The target is dihydrofolate reductase from Flavobacteriales: MSLVSIIVAAGKNLEIGKDNDLMWSLPRDMRFFKETTSGHPVIMGRKNWDSIPDRWRPLPNRRNIILSRSPSTLEDGVYVTNDLNVALELAWEEEDEEIFVIGGGQVYNLALETKVVNRMYITHIEAEFPGAHAFFPKWNEAEWKKTLLFSNDIDEKHKFSFDVYQYDRIT

The starting design is a 79-residue minibinder: NEEEKLRKRLINVIAHVVKVFKEVAKKYKKHPKLSKKFVKKAEKILKEAEKGNLTVKELRKLFRKLIKIIRKFYKKAKQ

Here is the predicted structure of the unmutated complex.
């Protein structure tokens, strides 16, 4: 059975961004995102889909599934549904070990509420972002085993330090 | 058990997809005979899934068949 994982980067107040603007530029975290999700199906909300530049979408080498309240469409390479369980079955492949939920805030909340997510990759950015309109939902830390994957200090390419943790659901 | 939970979920997934497709196809007034034809095909898939004698693997094959039916509908409806 495929593992369903969240991947997200968030500020100190769980800020995840705004529709058309990136609130940070973190190339090392972008590399982590790319490497971790590469070759795996991704599930995202309509607003997240719309924020990806046309030339970079659909994200290559995997099914892109969009959760939207709009009527379903099944265009080549892109699937649209209004139901998470349908999205999971559209994403499912016999030999694929992991399915990624990649945002935004409403999709993260739905995924956590339905208890289908057993892993989270969370980039904890050491900063506050007062202009944010989207947030990652709070979770109960007692339900998750927390493992540090790596840290990145402030440097020439990174205005903010961050820690990347893997959270695994406990029984 | 886990397999029975998954079987029930797959049947519900198929039912949901058929329900949504029927609503969408109803809005394609330019092609009423096409919509009726493809809705009947989707309903046949749901009826087969609801018989309750299919494995998870067989239900997933039905789901993939349903997706192909719906994609073919959209391809023809755009013509």

The site centers on a target helix carrying Asn85, Val86, Glu89 and Leu90, along with a nearby strand (Tyr79 to Thr81) and loop residues including Pro71 to Leu74, Asn82, Asp83 and Trp92. The binder meets it with helices 1 and 3. All structures and binding outcomes here are computed, and none has been checked by experiment.

## Mutant 1: Neighbors on helix 3

Is I67F + I70R predicted to retain less affinity than the starting design?

Prediction: Yes, much less.

The binder's Ile67 rests against target Leu74 and Leu90, and its Ile70 also meets Leu74. With a bulky ring and a positive charge in their places, the model finds no reliable pose. Either change could plausibly upset this hydrophobic patch. The starting design remains the running best.

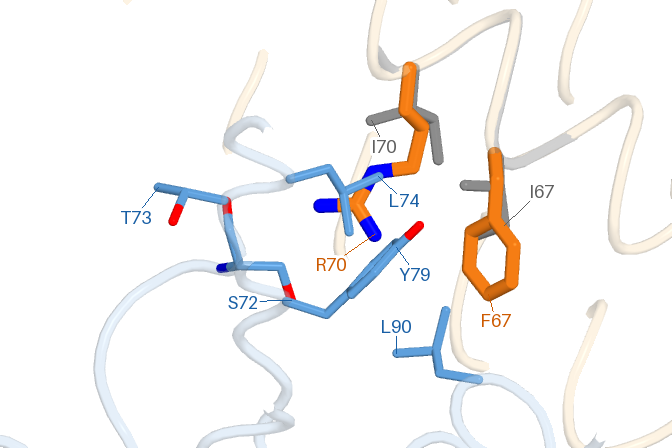
I67F + I70R overlaid on the earlier pose near target Leu74, Tyr79 and Leu90, with old side chains gray, new ones orange and target residues blue. Here and below, any dashes link polar atoms that lie close in one sampled model; the text counts only contacts that most of the models share.

## Mutant 2: Around the periphery

How is the modelled effect of E2R + V24A + R64N on binding best classified: increased, decreased or unchanged?

Prediction: Decreased, by a wide margin.

On the binder, Glu2 has no consistent target partner, Val24 grazes target Pro71 and Ser72, and Arg64 brushes target Trp92. Yet the mutant has no convincing docked position, which such faint contacts don't explain. The edits are dropped.

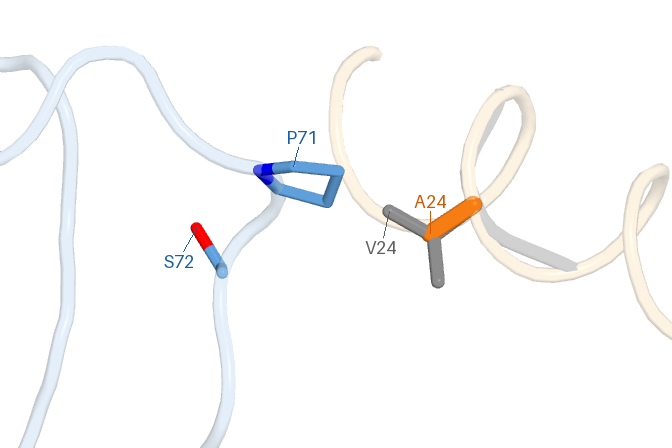
V24A overlaid on the earlier pose, beside target Pro71 and Ser72.

## Mutant 3: Across both helices

Is predicted binding preserved, improved or reduced following L6F + R60Y + Y74S?

Prediction: Greatly reduced.

The binder's Leu6 sits against target Met1 and its Tyr74 against target Thr73, while its Arg60 forms a salt bridge with target Glu89 and leans on Trp92. The edits enlarge the leucine, shrink the tyrosine and remove the arginine's charge. No dependable pose emerges, and the damage can't be assigned to one edit.

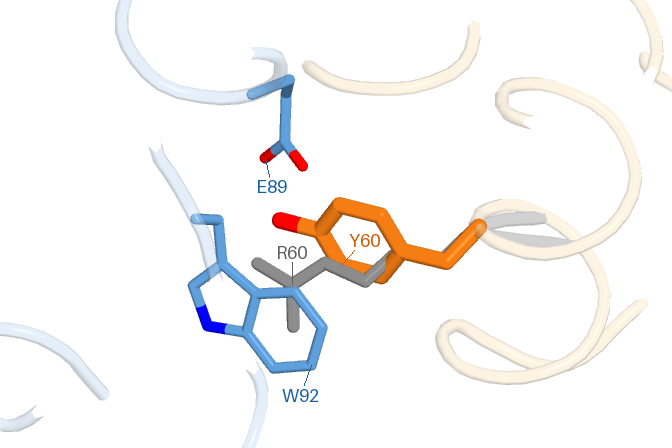
R60Y overlaid on the earlier pose, near target Glu89 and Trp92.

## Mutant 4: Position 60

Might R60M be expected to bind the target more poorly?

Prediction: Yes, far poorer binding is expected.

This edit alone leaves the model unable to place the binder with confidence. Methionine is long and flexible like arginine and could, in principle, still lie against target Trp92, but it cannot form a salt bridge with Glu89. The likely lesson is that this charge pair anchors the interface. Arg60 stays.

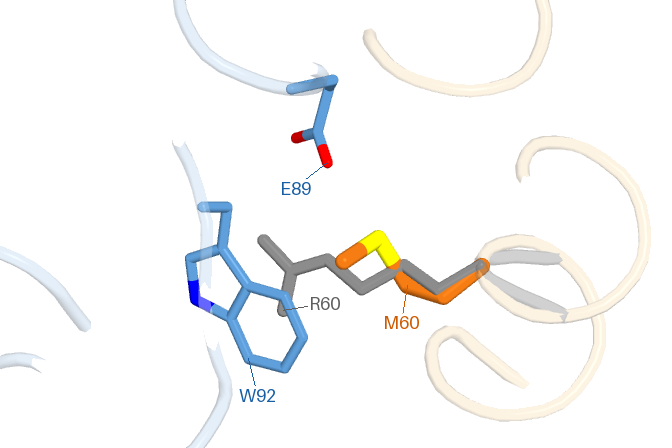
R60M overlaid on the earlier pose, with target Glu89 and Trp92.

## Mutant 5: Along helix 1

Is L6N + L10Y + V24W predicted to weaken the interaction?

Prediction: Yes, it weakens sharply.

The binder's Leu6, which contacts target Met1, turns polar. Its Leu10, against target Glu89, and Val24, at the fringe of target Pro71 and Ser72, both become large aromatics. The resulting pose is too uncertain to read. Crowding is one possible cause, and the starting design stands.

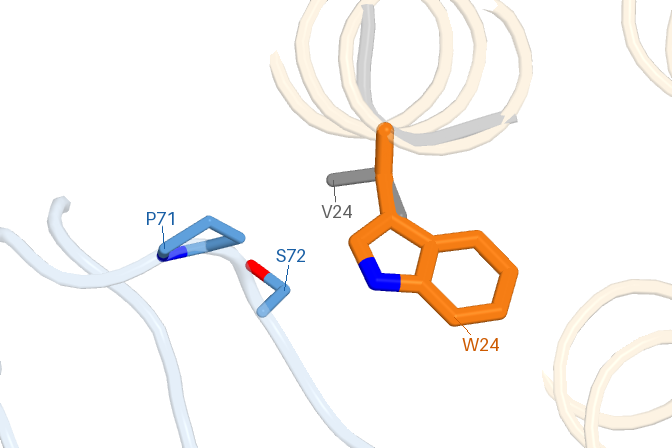
V24W overlaid on the earlier pose, next to target Pro71 and Ser72.

## Mutant 6: Facing the target helix

Does L6W + V13L + F63Y make the modelled association less stable?

Prediction: Yes, far less stable.

The binder's Val13 nestles among target Asn85, Val86 and Glu89, its Phe63 covers Glu89 and Leu90, and its Leu6 meets Met1. Every replacement is larger, and no trustworthy pose results. A close-fitting surface may have no room for the extra atoms, though no single edit is isolated.

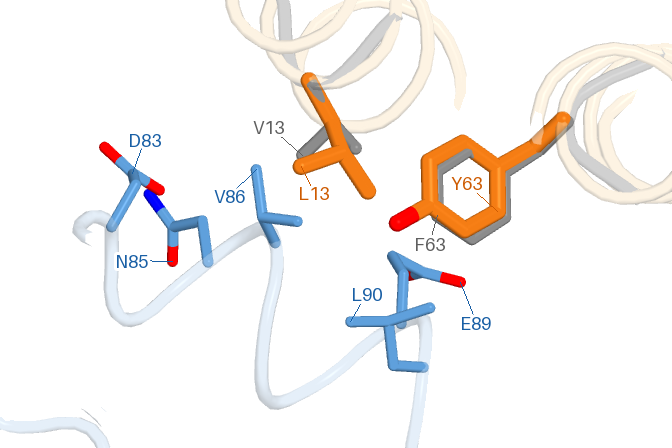
V13L + F63Y overlaid on the earlier pose, by target Asn85, Val86, Glu89 and Leu90.

## Mutant 7: Positions 10 and 20

Is L10I + V20E predicted to retain less affinity than the running best?

Prediction: No, it holds more.

The binder's Ile10 packs against target Glu89, as leucine did. At binder position 20, valine skimmed target Ser72 and Asn82, and glutamate now skims Thr81 and Asn82. A carboxylate may suit this polar rim, but the contacts change too little to explain the gain or credit either edit. Both are carried forward in the new running best.

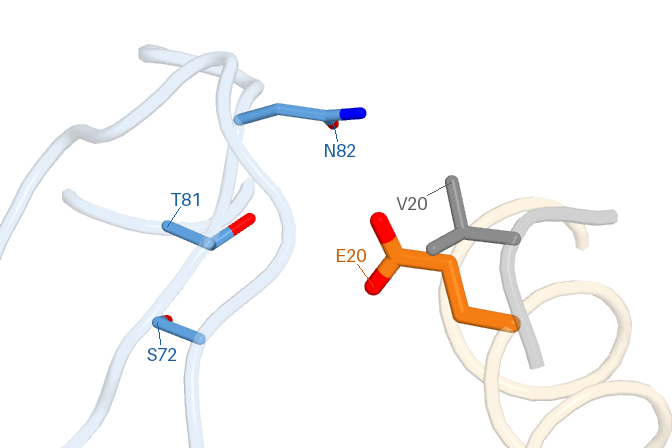
V20E near target Ser72, Thr81 and Asn82.

## Mutant 8: Positions 16, 23 and 74

Does H16I + E23A + Y74H leave predicted binding increased, decreased or unchanged?

Prediction: Increased.

The binder's Ile16 gives up histidine's hydrogen bond to target Asn82 but stays against Asp83 and Val86, the latter a natural hydrophobic partner. Its His74 packs against target Leu74, which the tyrosine only grazed in the running best. Position 23 has no lasting target contact either way.

Elsewhere, binder Arg60 adds packing against target Glu89, binder Ile67 reaches target Tyr79, and binder Arg71 hydrogen-bonds to the backbone of target Gly77. A salt bridge from binder Arg9 to target Glu89 is lost. Better seating of helix 3 may account for the gain, and the three edits join the running best together.

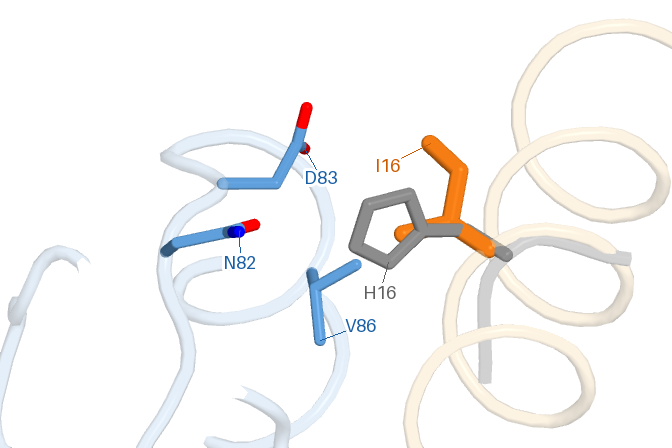
H16I beside target Asn82, Asp83 and Val86.

## Mutant 9: Positions 17 and 71

Following V17I + R71S, is modelled binding preserved, improved or reduced?

Prediction: Strongly reduced.

The binder's Ile17 keeps valine's contact with target Val86. Its Arg71, however, lay across target Leu74 and Tyr79 and hydrogen-bonded to Tyr79 and the Gly77 backbone, whereas the short serine hardly reaches Leu74. Binder Ile10 and Arg60 also lose packing, and new contacts from binder Arg9 and Phe63 don't compensate. R71S is the likelier cause, though it isn't tested alone. Neither edit is kept.

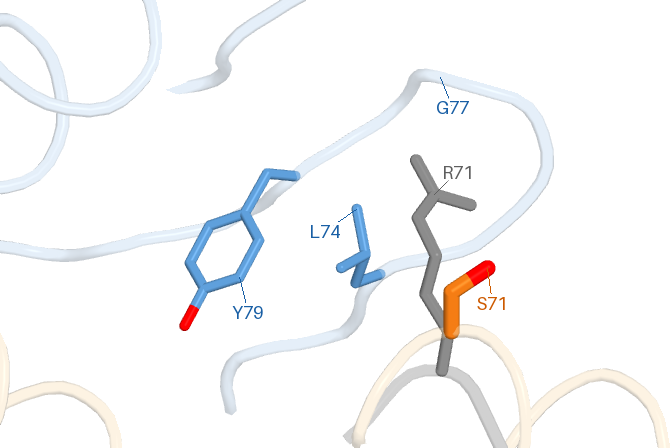
R71S with target Leu74, Gly77 and Tyr79.

## Mutant 10: Position 9

Might R9Y be expected to bind more poorly than the running best?

Prediction: Yes, poorer binding is expected.

The binder's Tyr9 keeps arginine's packing against target Asn85 and adds a hydrogen bond to that residue's backbone. But neighboring Ile10 loses touch with target Glu89. That loss, or the removal of a positive charge near the glutamate, may outweigh the new bond. Arg9 stays.

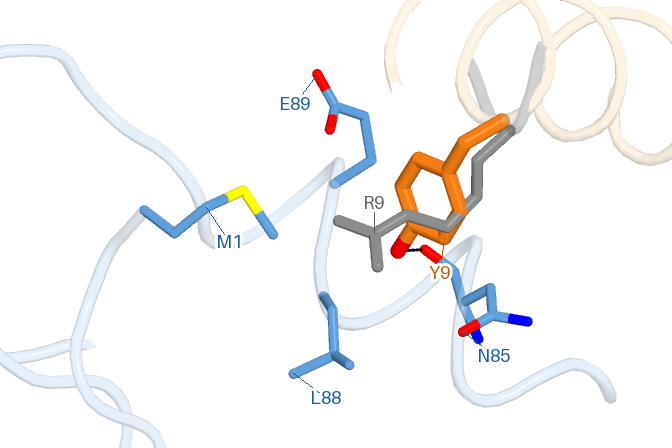
R9Y among target Met1, Asn85, Leu88 and Glu89.

## Mutant 11: Positions 67 and 74

Does I67L + H74F weaken the predicted interaction?

Prediction: Yes, considerably.

The binder's Leu67 keeps target Leu90 but trades Tyr79 for Glu93, and its Phe74 touches target Glu75 as well as Leu74. The pose shifts. Binder Arg64 finds target Glu93 and Glu95, and binder Ile70 meets target Leu74. Meanwhile binder Arg60 loses its packing on target Glu89, and binder Arg71 lets go of target Leu74 and Gly77. These modest-looking swaps seem to unseat helix 3, and the running best is unchanged.

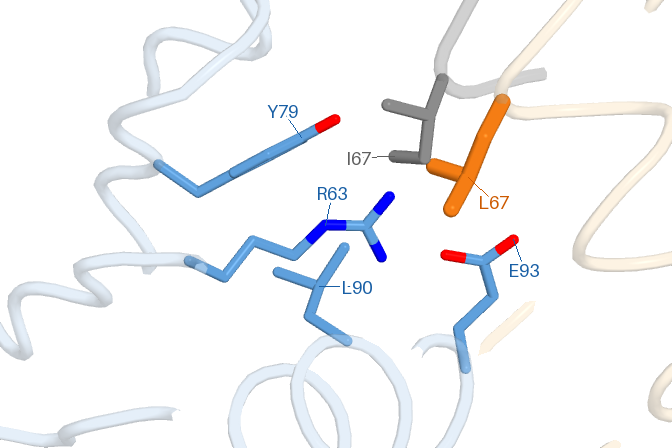
I67L near target Tyr79, Leu90 and Glu93.

## Mutant 12: Along helix 3

Is R60F + I67Y + R71M predicted to make the association less stable?

Prediction: Yes, much less stable.

The binder gives up the Arg60 salt bridge to target Glu89 and the Arg71 hydrogen bonds to target Gly77 and Tyr79. A large polar ring also replaces its Ile67 against target Tyr79 and Leu90. The model settles on no credible pose, consistent with earlier mutants at these positions.

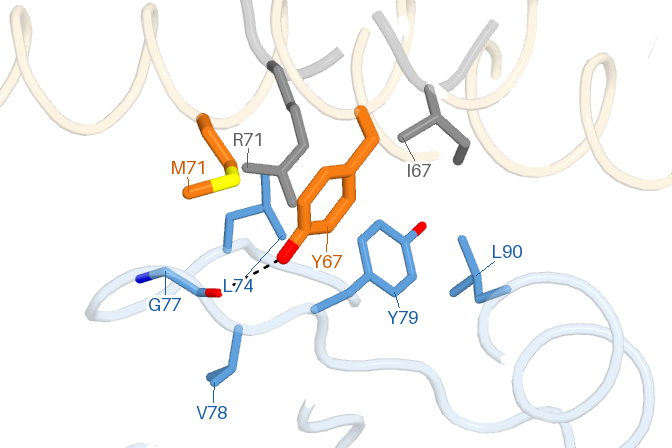
R71M + I67Y by target Leu74, Gly77, Tyr79 and Leu90.

## Mutant 13: Positions 9, 10 and 60

Is R9E + I10M + R60A predicted to retain less affinity than the running best?

Prediction: Yes, far less.

The binder's Arg9 contacts target Asn85, while its Ile10 and Arg60 both meet target Glu89. The mutant removes the salt bridge and puts a negative charge nearby, and its placement becomes unreliable. Repulsion may contribute, but given R60M, losing Arg60 could be enough.

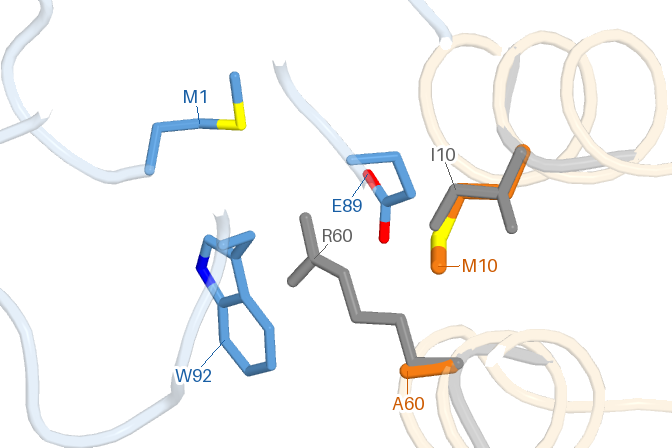
R60A + I10M overlaid on the earlier pose, with target Met1, Glu89 and Trp92.

## Mutant 14: On helix 2

How would the predicted effect of S35A on binding be classified: increased, decreased or unchanged?

Prediction: Increased.

Neither serine nor alanine at binder position 35 makes steady contact with the target, so direct contacts offer no explanation. Alanine favors helices more than serine does and may steady the binder's fold. S35A joins the running best.

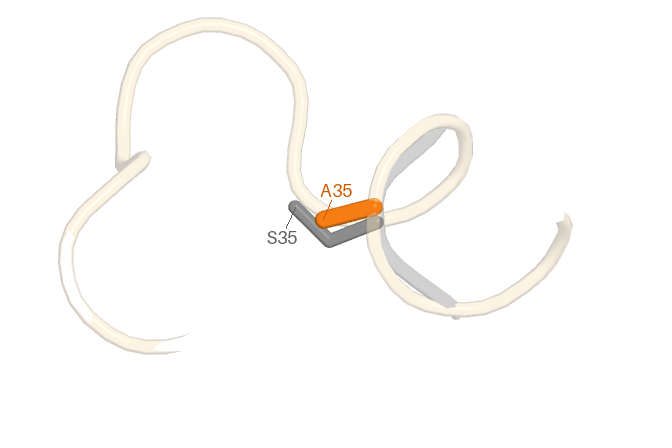
S35A, with no target residue close enough to be drawn.

## Mutant 15: Position 13

Is predicted binding preserved, improved or reduced following V13M?

Prediction: Greatly reduced.

The binder's Met13 touches the same target residues as valine: Asn85, Val86 and Glu89. The losses come elsewhere, as binder Ile10 leaves target Glu89, binder Glu20 leaves target Pro71, and binder Arg71 leaves target Leu74. The longer side chain may prop the surfaces apart, which would also fit the mutant containing V13L. Val13 stays.

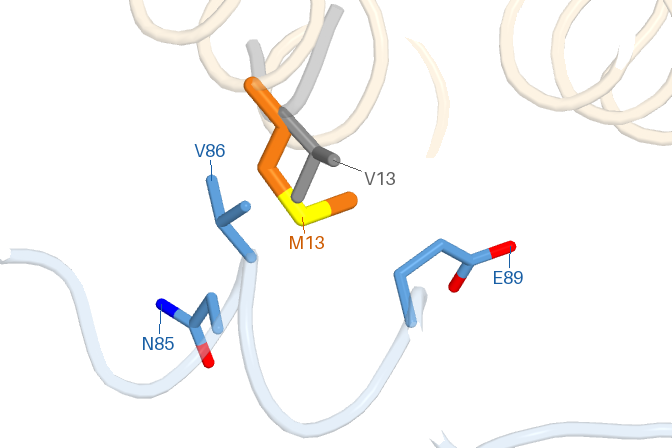
V13M against target Asn85, Val86 and Glu89.

## The overall best

Mutant 14 is the best design, carrying L10I + H16I + V20E + E23A + S35A + Y74H: NEEEKLRKRIINVIAIVVKEFKAVAKKYKKHPKLAKKFVKKAEKILKEAEKGNLTVKELRKLFRKLIKIIRKFHKKAKQ

Its modelled interface is confident, and it is predicted to bind far better than the starting design.

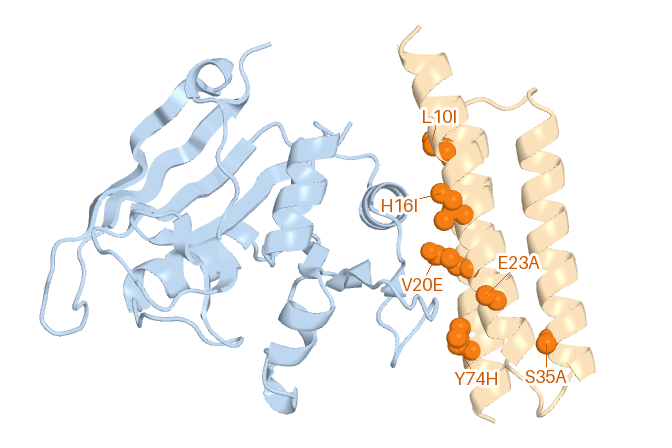
The whole final complex, with the target pale blue, the binder pale orange and side chains that differ from the start as orange spheres.

## What this target wants

The predictions most clearly favor arginine at binder position 60, paired with target Glu89 and resting on Trp92, and a compact valine at binder position 13 against the target helix. Around them, the best design uses hydrophobic side chains: Ile10 on target Glu89, Ile16 and Val17 on target Val86, Phe63 on target Glu89 and Leu90, and Ile67 on target Tyr79 and Leu90.

At the rim they favor polar side chains, though most of this evidence comes from combined edits. Binder Arg71 reaches the target's Gly77 backbone, and binder Arg9 is preferred to tyrosine beside target Asn85. In the final model, binder Glu20 hydrogen-bonds to target Thr81 and the Asn82 backbone, and binder His74 to target Thr73. Away from the interface, alanine is favored over serine at binder position 35.

The predictions argue against removing Arg60 or enlarging Val13 and, less conclusively, against replacing Ile67 or Arg71. They also discourage chasing a new contact at the expense of existing ones.